Side-chain preferences of a nanobody designed against Legionella monooxygenase YcnE

The target was the Legionella monooxygenase YcnE, with the sequence: MITVFATLTAKAGRESEVKEALLALVKPTRQESGCIEYHFYQGQDNPCEFVCFEKWESRAHLDQHRQANHLRACLAKIEIWLGKPVTMIISDKISA

The starting binder was a 126-residue nanobody: EVQLVESGGGVVQPGGSLRLSCAASGFTLSELSMYWYRQAAGIERELIASIDLEGEIAYVDSVKGRFTISRDNSENTMYLQMNSLRAEDTGLYYCAKDRPLTGDDNFLGGIENKVWGQGTLVTVSS

Backbone model:
Amino acid sequence: MITVFATLTAKAGRESEVKEALLALVKPTRQESGCIEYHFYQGQDNPCEFVCFEKWESRAHLDQHRQANHLRACLAKIEIWLGKPVTMIISDKISA
Amino acid sequence: EVQLVESGGGVVQPGGSLRLSCAASGFTLSELSMYWYRQAAGIERELIASIDLEGEIAYVDSVKGRFTISRDNSENTMYLQMNSLRAEDTGLYYCAKDRPLTGDDNFLGGIENKVWGQGTLVTVSS
Repeated sequence: MITVFATLTAKAGRESEVKEALLALVKPTRQESGCIEYHFYQGQDNPCEFVCFEKWESRAHLDQHRQANHLRACLAKIEIWLGKPVTMIISDKISA
Repeated sequence: EVQLVESGGGVVQPGGSLRLSCAASGFTLSELSMYWYRQAAGIERELIASIDLEGEIAYVDSVKGRFTISRDNSENTMYLQMNSLRAEDTGLYYCAKDRPLTGDDNFLGGIENKVWGQGTLVTVSS
């Protein structure tokens, strides 16, 4: 069980384009083998901030997702609209 | 062996045109997202244009309408047609592709996740 938090920051005025592109990832990603959870969130106080919460059955499934054409195409499309690279934290739950 | 070789740079007057080429070897260019970056002296490389693996093209606002990205799959080559050149377009121009990600990567996209050519110099001066 692998938990991932990914953070994306849109340039000011580009949050709608980024949001639209991220939403298009949801269905193809949930159809991938080993995808347990895949959800995007947008900041209420800063709508340029987005977070993806992901759960995968294994590290191998996450690595396959990182190779997926729908993810790579999305990242290439939105890179011009992001203020900084997408950051990722592979995490363990520390609370019960 | 993966290689990217940029060419076509030179000295040009403001308002002039240049066509840059990026010859790829060791991979099929049309199967990947490809990028043009430029680097002015003393600043970080900036993305200026991209073509994704589905053929969708994007440009930064500063070059939109003046620069055109294209590719020739039979030559495994990407191009950047640069028209209406300005002094601020002066810099080293790089083509790039995404590198394979590993489990140690904490970043997706950006300059740290690219495979680069050596660059071709464009100088716009009167």

The site comprised a helical surface of the target, including A73, A76, E79 and I80, and a loop and strand running from P85 to M88. The binder's CDR2 and framework lay against the helical surface, while CDR3 paired its backbone with target V86 and M88 and reached R59 and R66. Every structure and outcome described here was computed rather than measured. Each mutant was made from the best design so far, called the baseline, and compared with it. All replacements were in the binder.

In the starting binder, D52N/N106L was predicted to boost binding greatly and became the baseline. D52 had only grazed the helix, whereas N52 packed against target A73 and hydrogen-bonded to its backbone. An amide can donate a hydrogen bond where a carboxylate cannot, which may explain the gain, although neither replacement was tested alone. Position 106 kept its backbone bond to target M88, and binder A58 eased away from target I80.

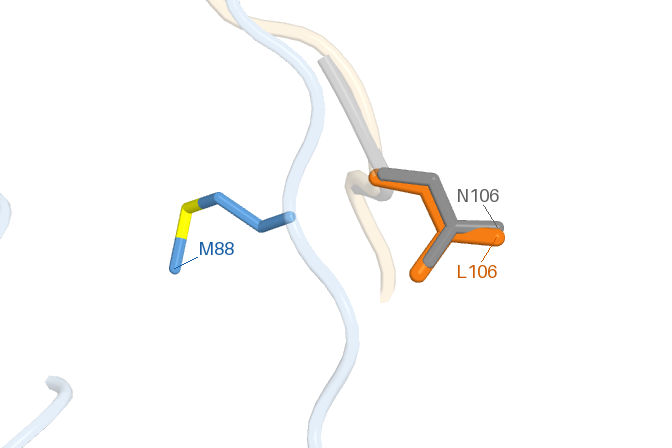
N106L beside target M88, with the old side chain in gray, the new one in orange and the target in blue. Here and below, any dashes link polar atoms that lie close in one sampled model; the text counts only contacts that most of the models share.

Mutant L32I/Y59D/L108I was predicted to be affinity-preserving and was not adopted. Positions 32 and 59 remained marginal to the interface. I108 stopped packing on target V86 but kept the backbone bond to it and still lay against L75 and M88, suggesting that this hydrophobic patch accepted either aliphatic isomer.

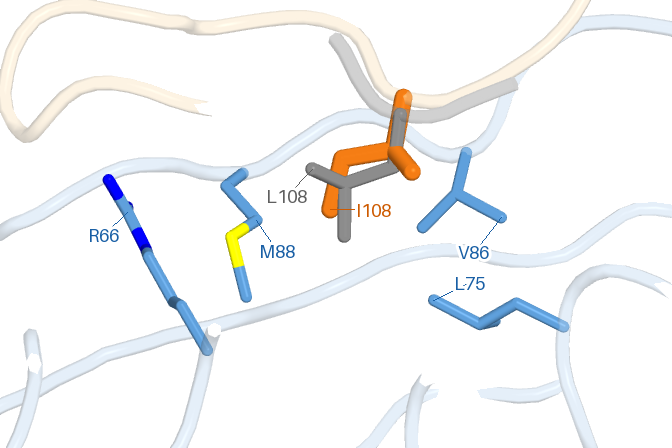
L108I with target R66, L75, V86 and M88.

When L108G/G110P was modeled, the complex was strongly destabilized. Glycine gave up the leucine's hydrophobic packing and its backbone bond to target V86. Proline, which has no amide hydrogen, rested on target E79 and P85 without the former bond to E79. Binder L106 also lost its backbone pairing with target M88, so this stretch of CDR3 had probably slipped along the site.

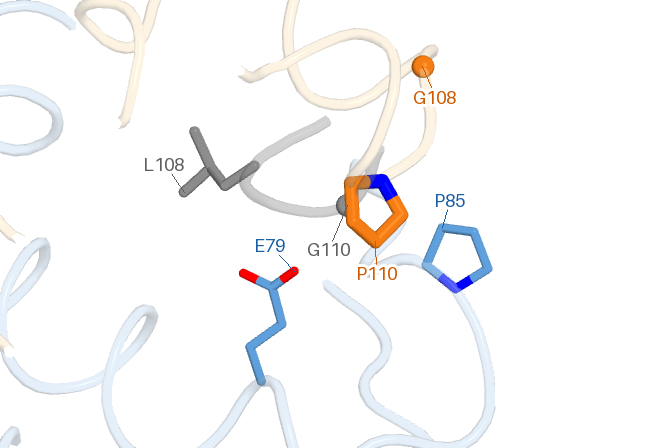
L108G/G110P near target E79 and P85, with the old binder superimposed on the new pose.

According to the model, Y35W/E54K/L108Q likely diminished binding. W35 reached target E79 as well as A76, and position 54 stayed against target A73. Q108 kept its backbone bond but packed only on target L75, no longer on V86 or M88. A polar amide in that hydrophobic patch was a plausible, though unisolated, cause.

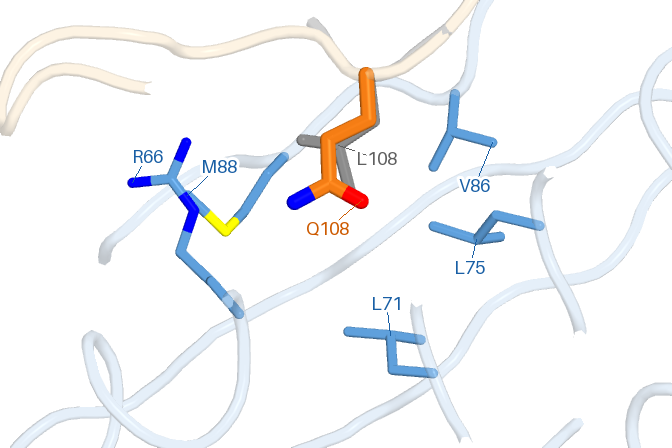
L108Q with target L71, L75, V86 and M88.

S33I/A58M/D104E appeared highly detrimental to predicted binding. The original residues had made only glancing contacts: S33 with target R72, A73 and A76, A58 with target K77 and I80, and D104 with target R59. All the replacements were larger, so crowding was possible, but the mutant could not be placed reliably enough to show a cause.

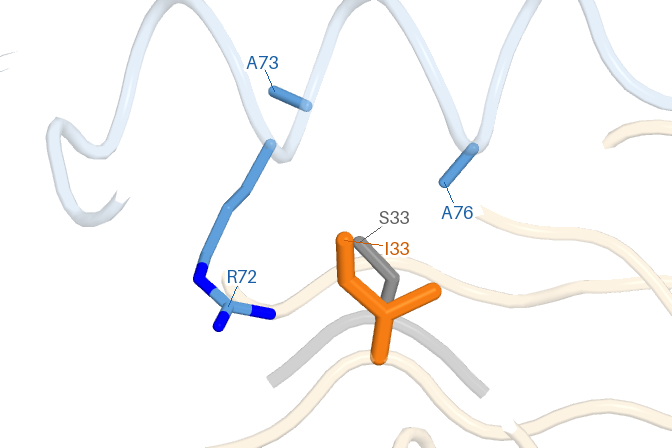
S33I with target R72, A73 and A76.

In this binder, F107T/G109T was predicted to boost binding, and both replacements were carried forward. T107 largely gave up the phenylalanine's packing on target P85 and T87. Where glycine had offered almost nothing, T109 packed against target L75, E79 and V86 and hydrogen-bonded to the V86 backbone. Threonine's methyl and hydroxyl groups seemed well matched to this partly hydrophobic, partly polar niche.

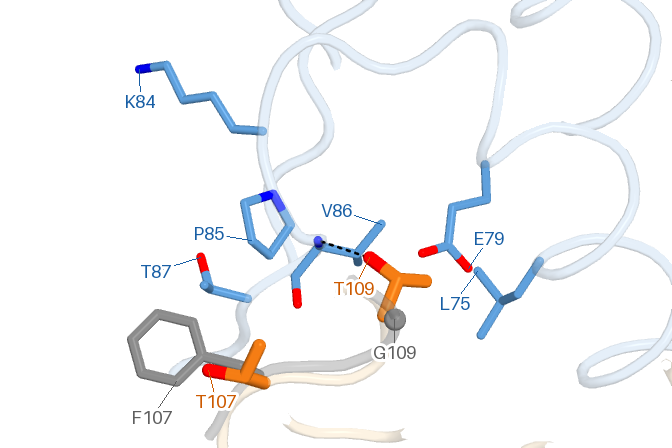
F107T/G109T with target L75, E79, P85, V86 and T87.

Mutant N52T/K114N was computed to be strongly affinity-lowering and had no dependable bound orientation. In the baseline, N52 had bonded to the backbone of target A73, and K114 had formed a salt bridge with target E79. Threonine may have been too short for the first role, and asparagine lacked the charge for the second.

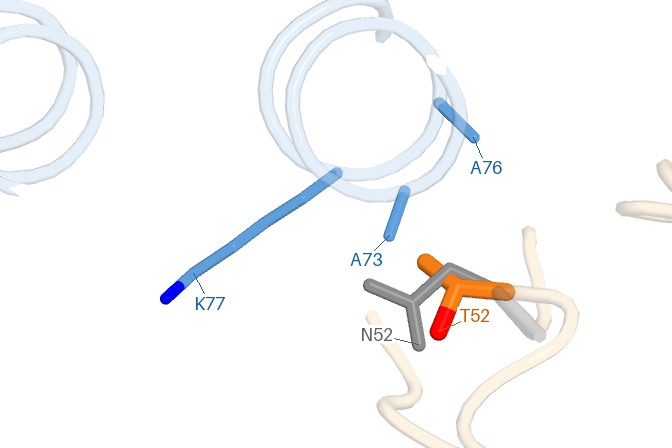
N52T with target A73, A76 and K77.

When L53Q/D104F was modeled, the stability of the complex was essentially unaffected, and the baseline stood. Q53 exchanged packing on target N69 for a hydrogen bond and stayed against A73. F104 lost the aspartate's salt bridge to target R59, while binder S50 and L101 gained contacts with target A76 and R66, respectively. These changes were either minor or mutually offsetting.

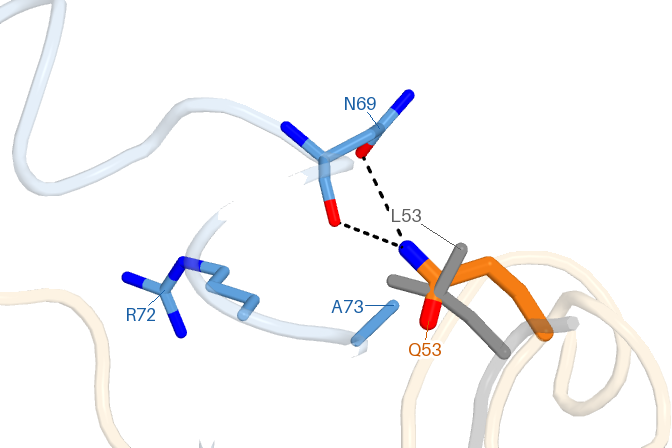
L53Q with target N69, R72 and A73.

Judging from the model, A58Y/G103D/T109Y likely diminished binding severely. Y58 gained packing on target K77, I80 and W81, but D103 brought a negative charge close to target D63 and kept only the backbone bond to R59. Y109 lost the threonine's packing and hydrogen bond, and binder G110 no longer bonded to target E79. Charge repulsion and oversized rings could both have contributed.

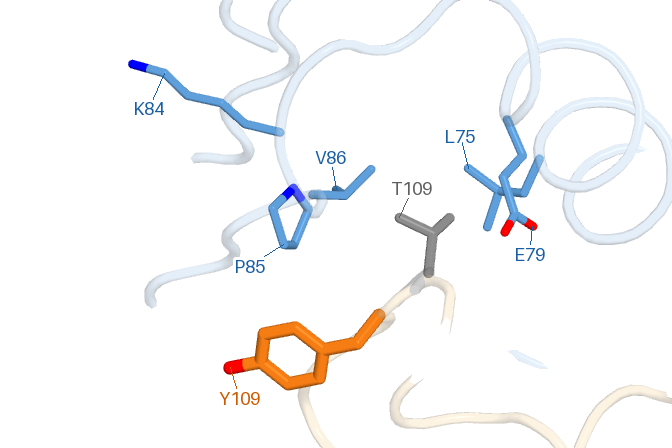
T109Y with target L75, E79, P85 and V86.

Y59D/G103L appeared inconsequential for predicted binding and was not kept. Position 59 again only brushed target I80. L103 replaced the glycine's backbone bonds to target R59, D63 and R66 with packing on those residues and L62, apparently an even exchange.

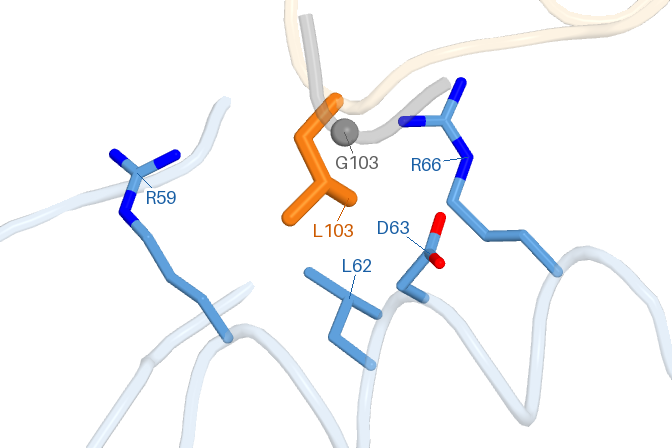
G103L with target R59, L62, D63 and R66.

In this binder, D104T/D105E did not appreciably alter predicted binding, so the baseline remained. E105 preserved the bond to target R66, which ran through the binder's backbone. T104 gave up the salt bridge with target R59, a further suggestion that this ion pair was dispensable.

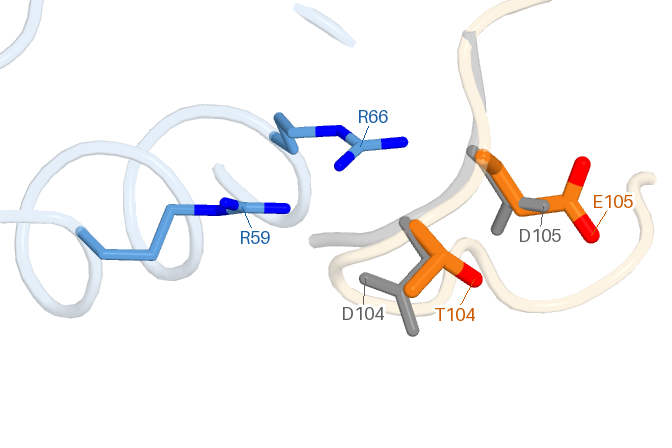
D104T/D105E with target R59 and R66.

Mutant L53F/T107F was predicted to be affinity-lowering. F53 added target R72 to the leucine's contacts with N69 and A73, and F107 restored packing on target P85 and T87. The added contacts did not explain the decline.

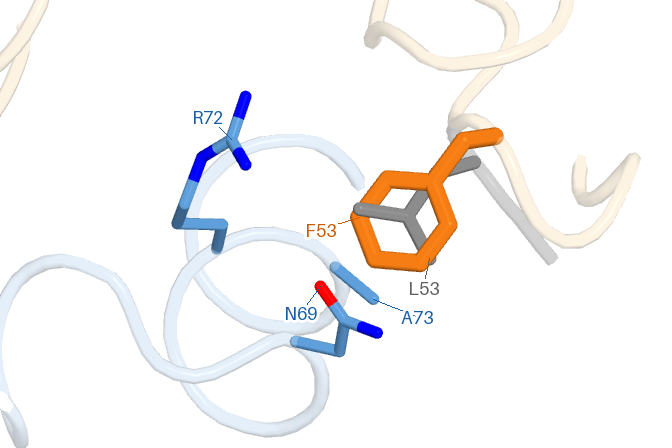
L53F with target N69, R72 and A73.

When Y59I/T109L was modeled, the complex was destabilized. I59 remained peripheral. L109 still lay against target L75, E79 and V86, but the hydrogen bond to the V86 backbone disappeared. Since position 59 had tolerated aspartate, the missing hydroxyl or greater bulk at 109 was the likelier cause.

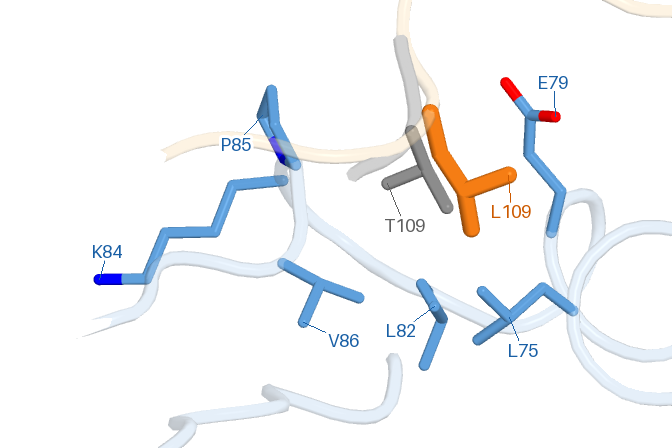
T109L with target L75, E79, L82 and V86.

By the model's account, S33F/Y35N/L108T likely diminished binding sharply, and no trustworthy complex emerged. The mutant put a ring where S33 had skimmed the helix, removed the ring of Y35 from target A76, and shortened the side chain that had covered target L75, V86 and M88. Any of these could have been responsible.

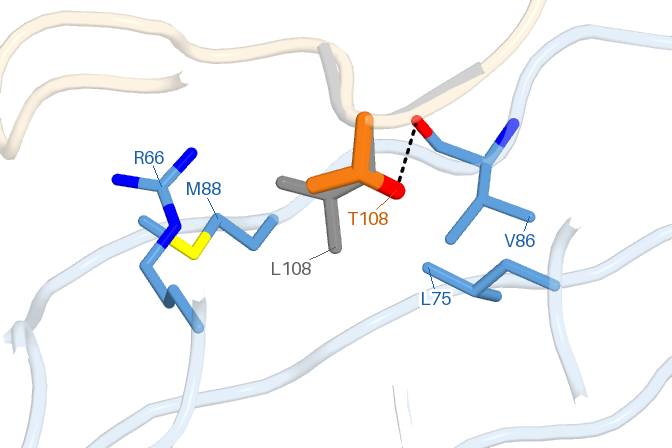
L108T with target R66, L75, V86 and M88.

T107W/K114D appeared very detrimental to predicted binding, and the binder's placement was again uncertain. A large indole replaced the lightly engaged T107, while an acid replaced the lysine paired with target E79. Because binder D98 already lay near E79, the charge reversal may have created a repulsive acidic cluster.

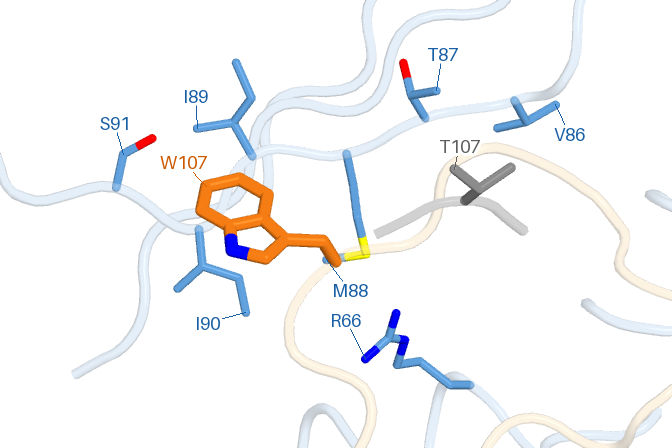
T107W superimposed on the earlier design's pose, with target R66 and V86 through S91.

In this binder, A58V/G103P/L106N was predicted to boost binding and became the baseline. V58 packed on target I80 and W81, where alanine had made little contact, and binder S50 gained a bond to the backbone of target A76. P103 retained only the backbone bond to target R59, while N106 stayed paired with target M88. Better hydrophobic filling or a stiffer CDR3 could have accounted for the gain.

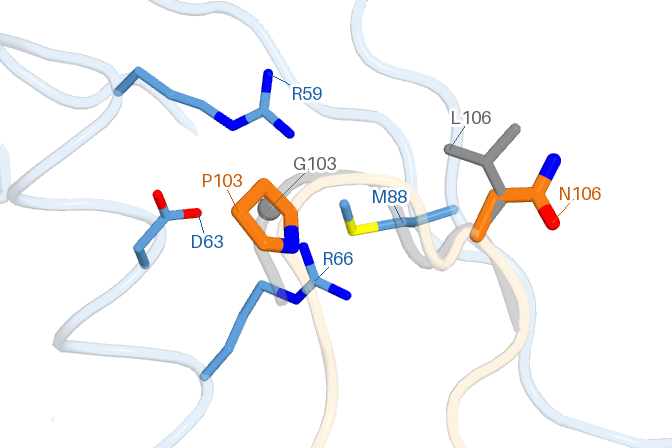
G103P/L106N with target R59, D63, R66 and M88.

Mutant N106L/T107V was computed to be affinity-preserving and was not adopted. L106 kept the backbone pairing and added packing on target M88 and I90, and V107 reached target T87 as well as P85. Extra hydrophobic contact along this strand seemed to bring little.

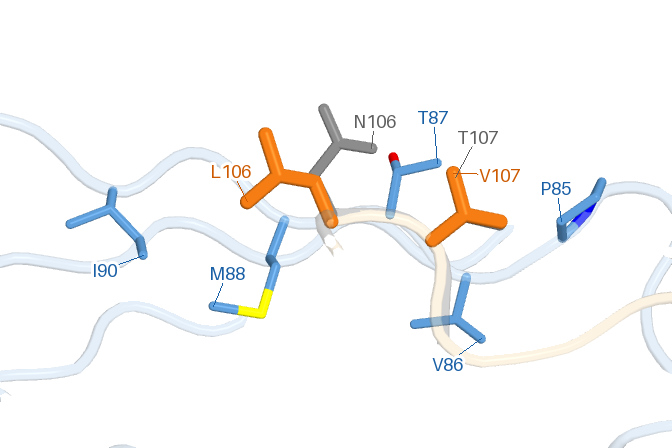
N106L/T107V with target P85, T87, M88 and I90.

When L53S/D105W/T107F was modeled, the complex was destabilized. S53 hydrogen-bonded to target N69 but lost the leucine's packing, W105 kept the backbone bond to target R66, and F107 covered target P85 and T87. The lost packing may have mattered, although T107F had also featured in an earlier decline.

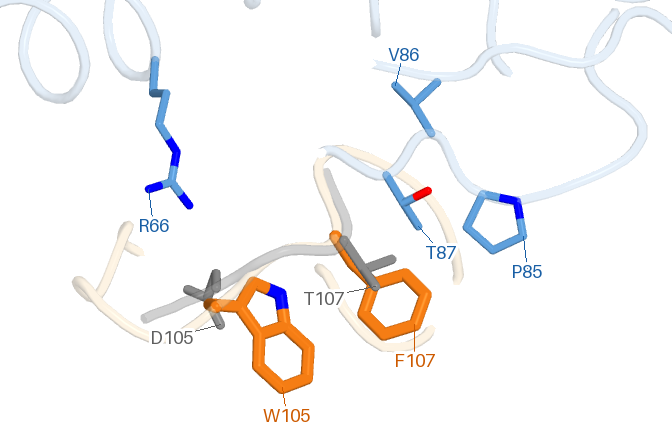
D105W/T107F with target R66, P85, V86 and T87.

The best design overall carried D52N/A58V/G103P/F107T/G109T, with position 106 back at its original asparagine, and was predicted to bind far better than the start. Its sequence was: EVQLVESGGGVVQPGGSLRLSCAASGFTLSELSMYWYRQAAGIERELIASINLEGEIVYVDSVKGRFTISRDNSENTMYLQMNSLRAEDTGLYYCAKDRPLTPDDNTLTGIENKVWGQGTLVTVSS

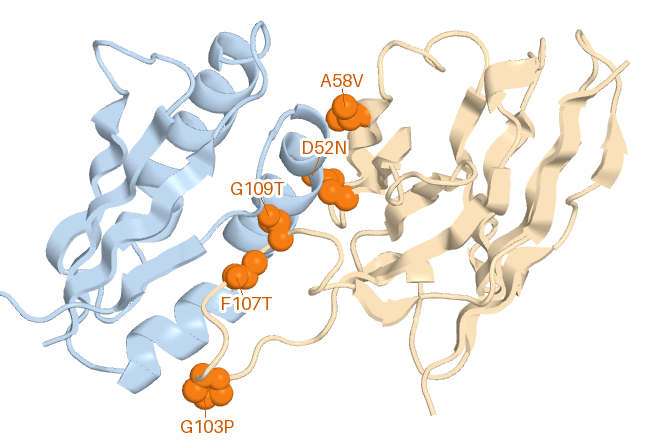
The final complex, with the target in pale blue, the binder in pale orange and side chains that differ from the start as orange spheres.

Because the replacements came in groups, preferences at single positions remained inferences. Along the target helix, the predictions favored an asparagine at binder position 52 for the backbone of A73, a compact hydrophobe such as valine at 58 for I80 and W81, and a lysine at 114 opposite E79. Binder Y35, Y37 and L47 completed that face. In CDR3, they favored intact backbone pairing with target V86 and M88, leucine or isoleucine at 108 against target L75, and a threonine at 109 that could both pack and hydrogen-bond. Threonine or valine suited 107, and 103 accepted proline, glycine or leucine, while 59, 104 and 106 were comparatively permissive. The predictions disfavored mutants with bulky residues at 33, 58, 107 or 109, glycine or polar residues at 108, proline at 110, an acid at 103 beside target D63, or no positive charge at 114.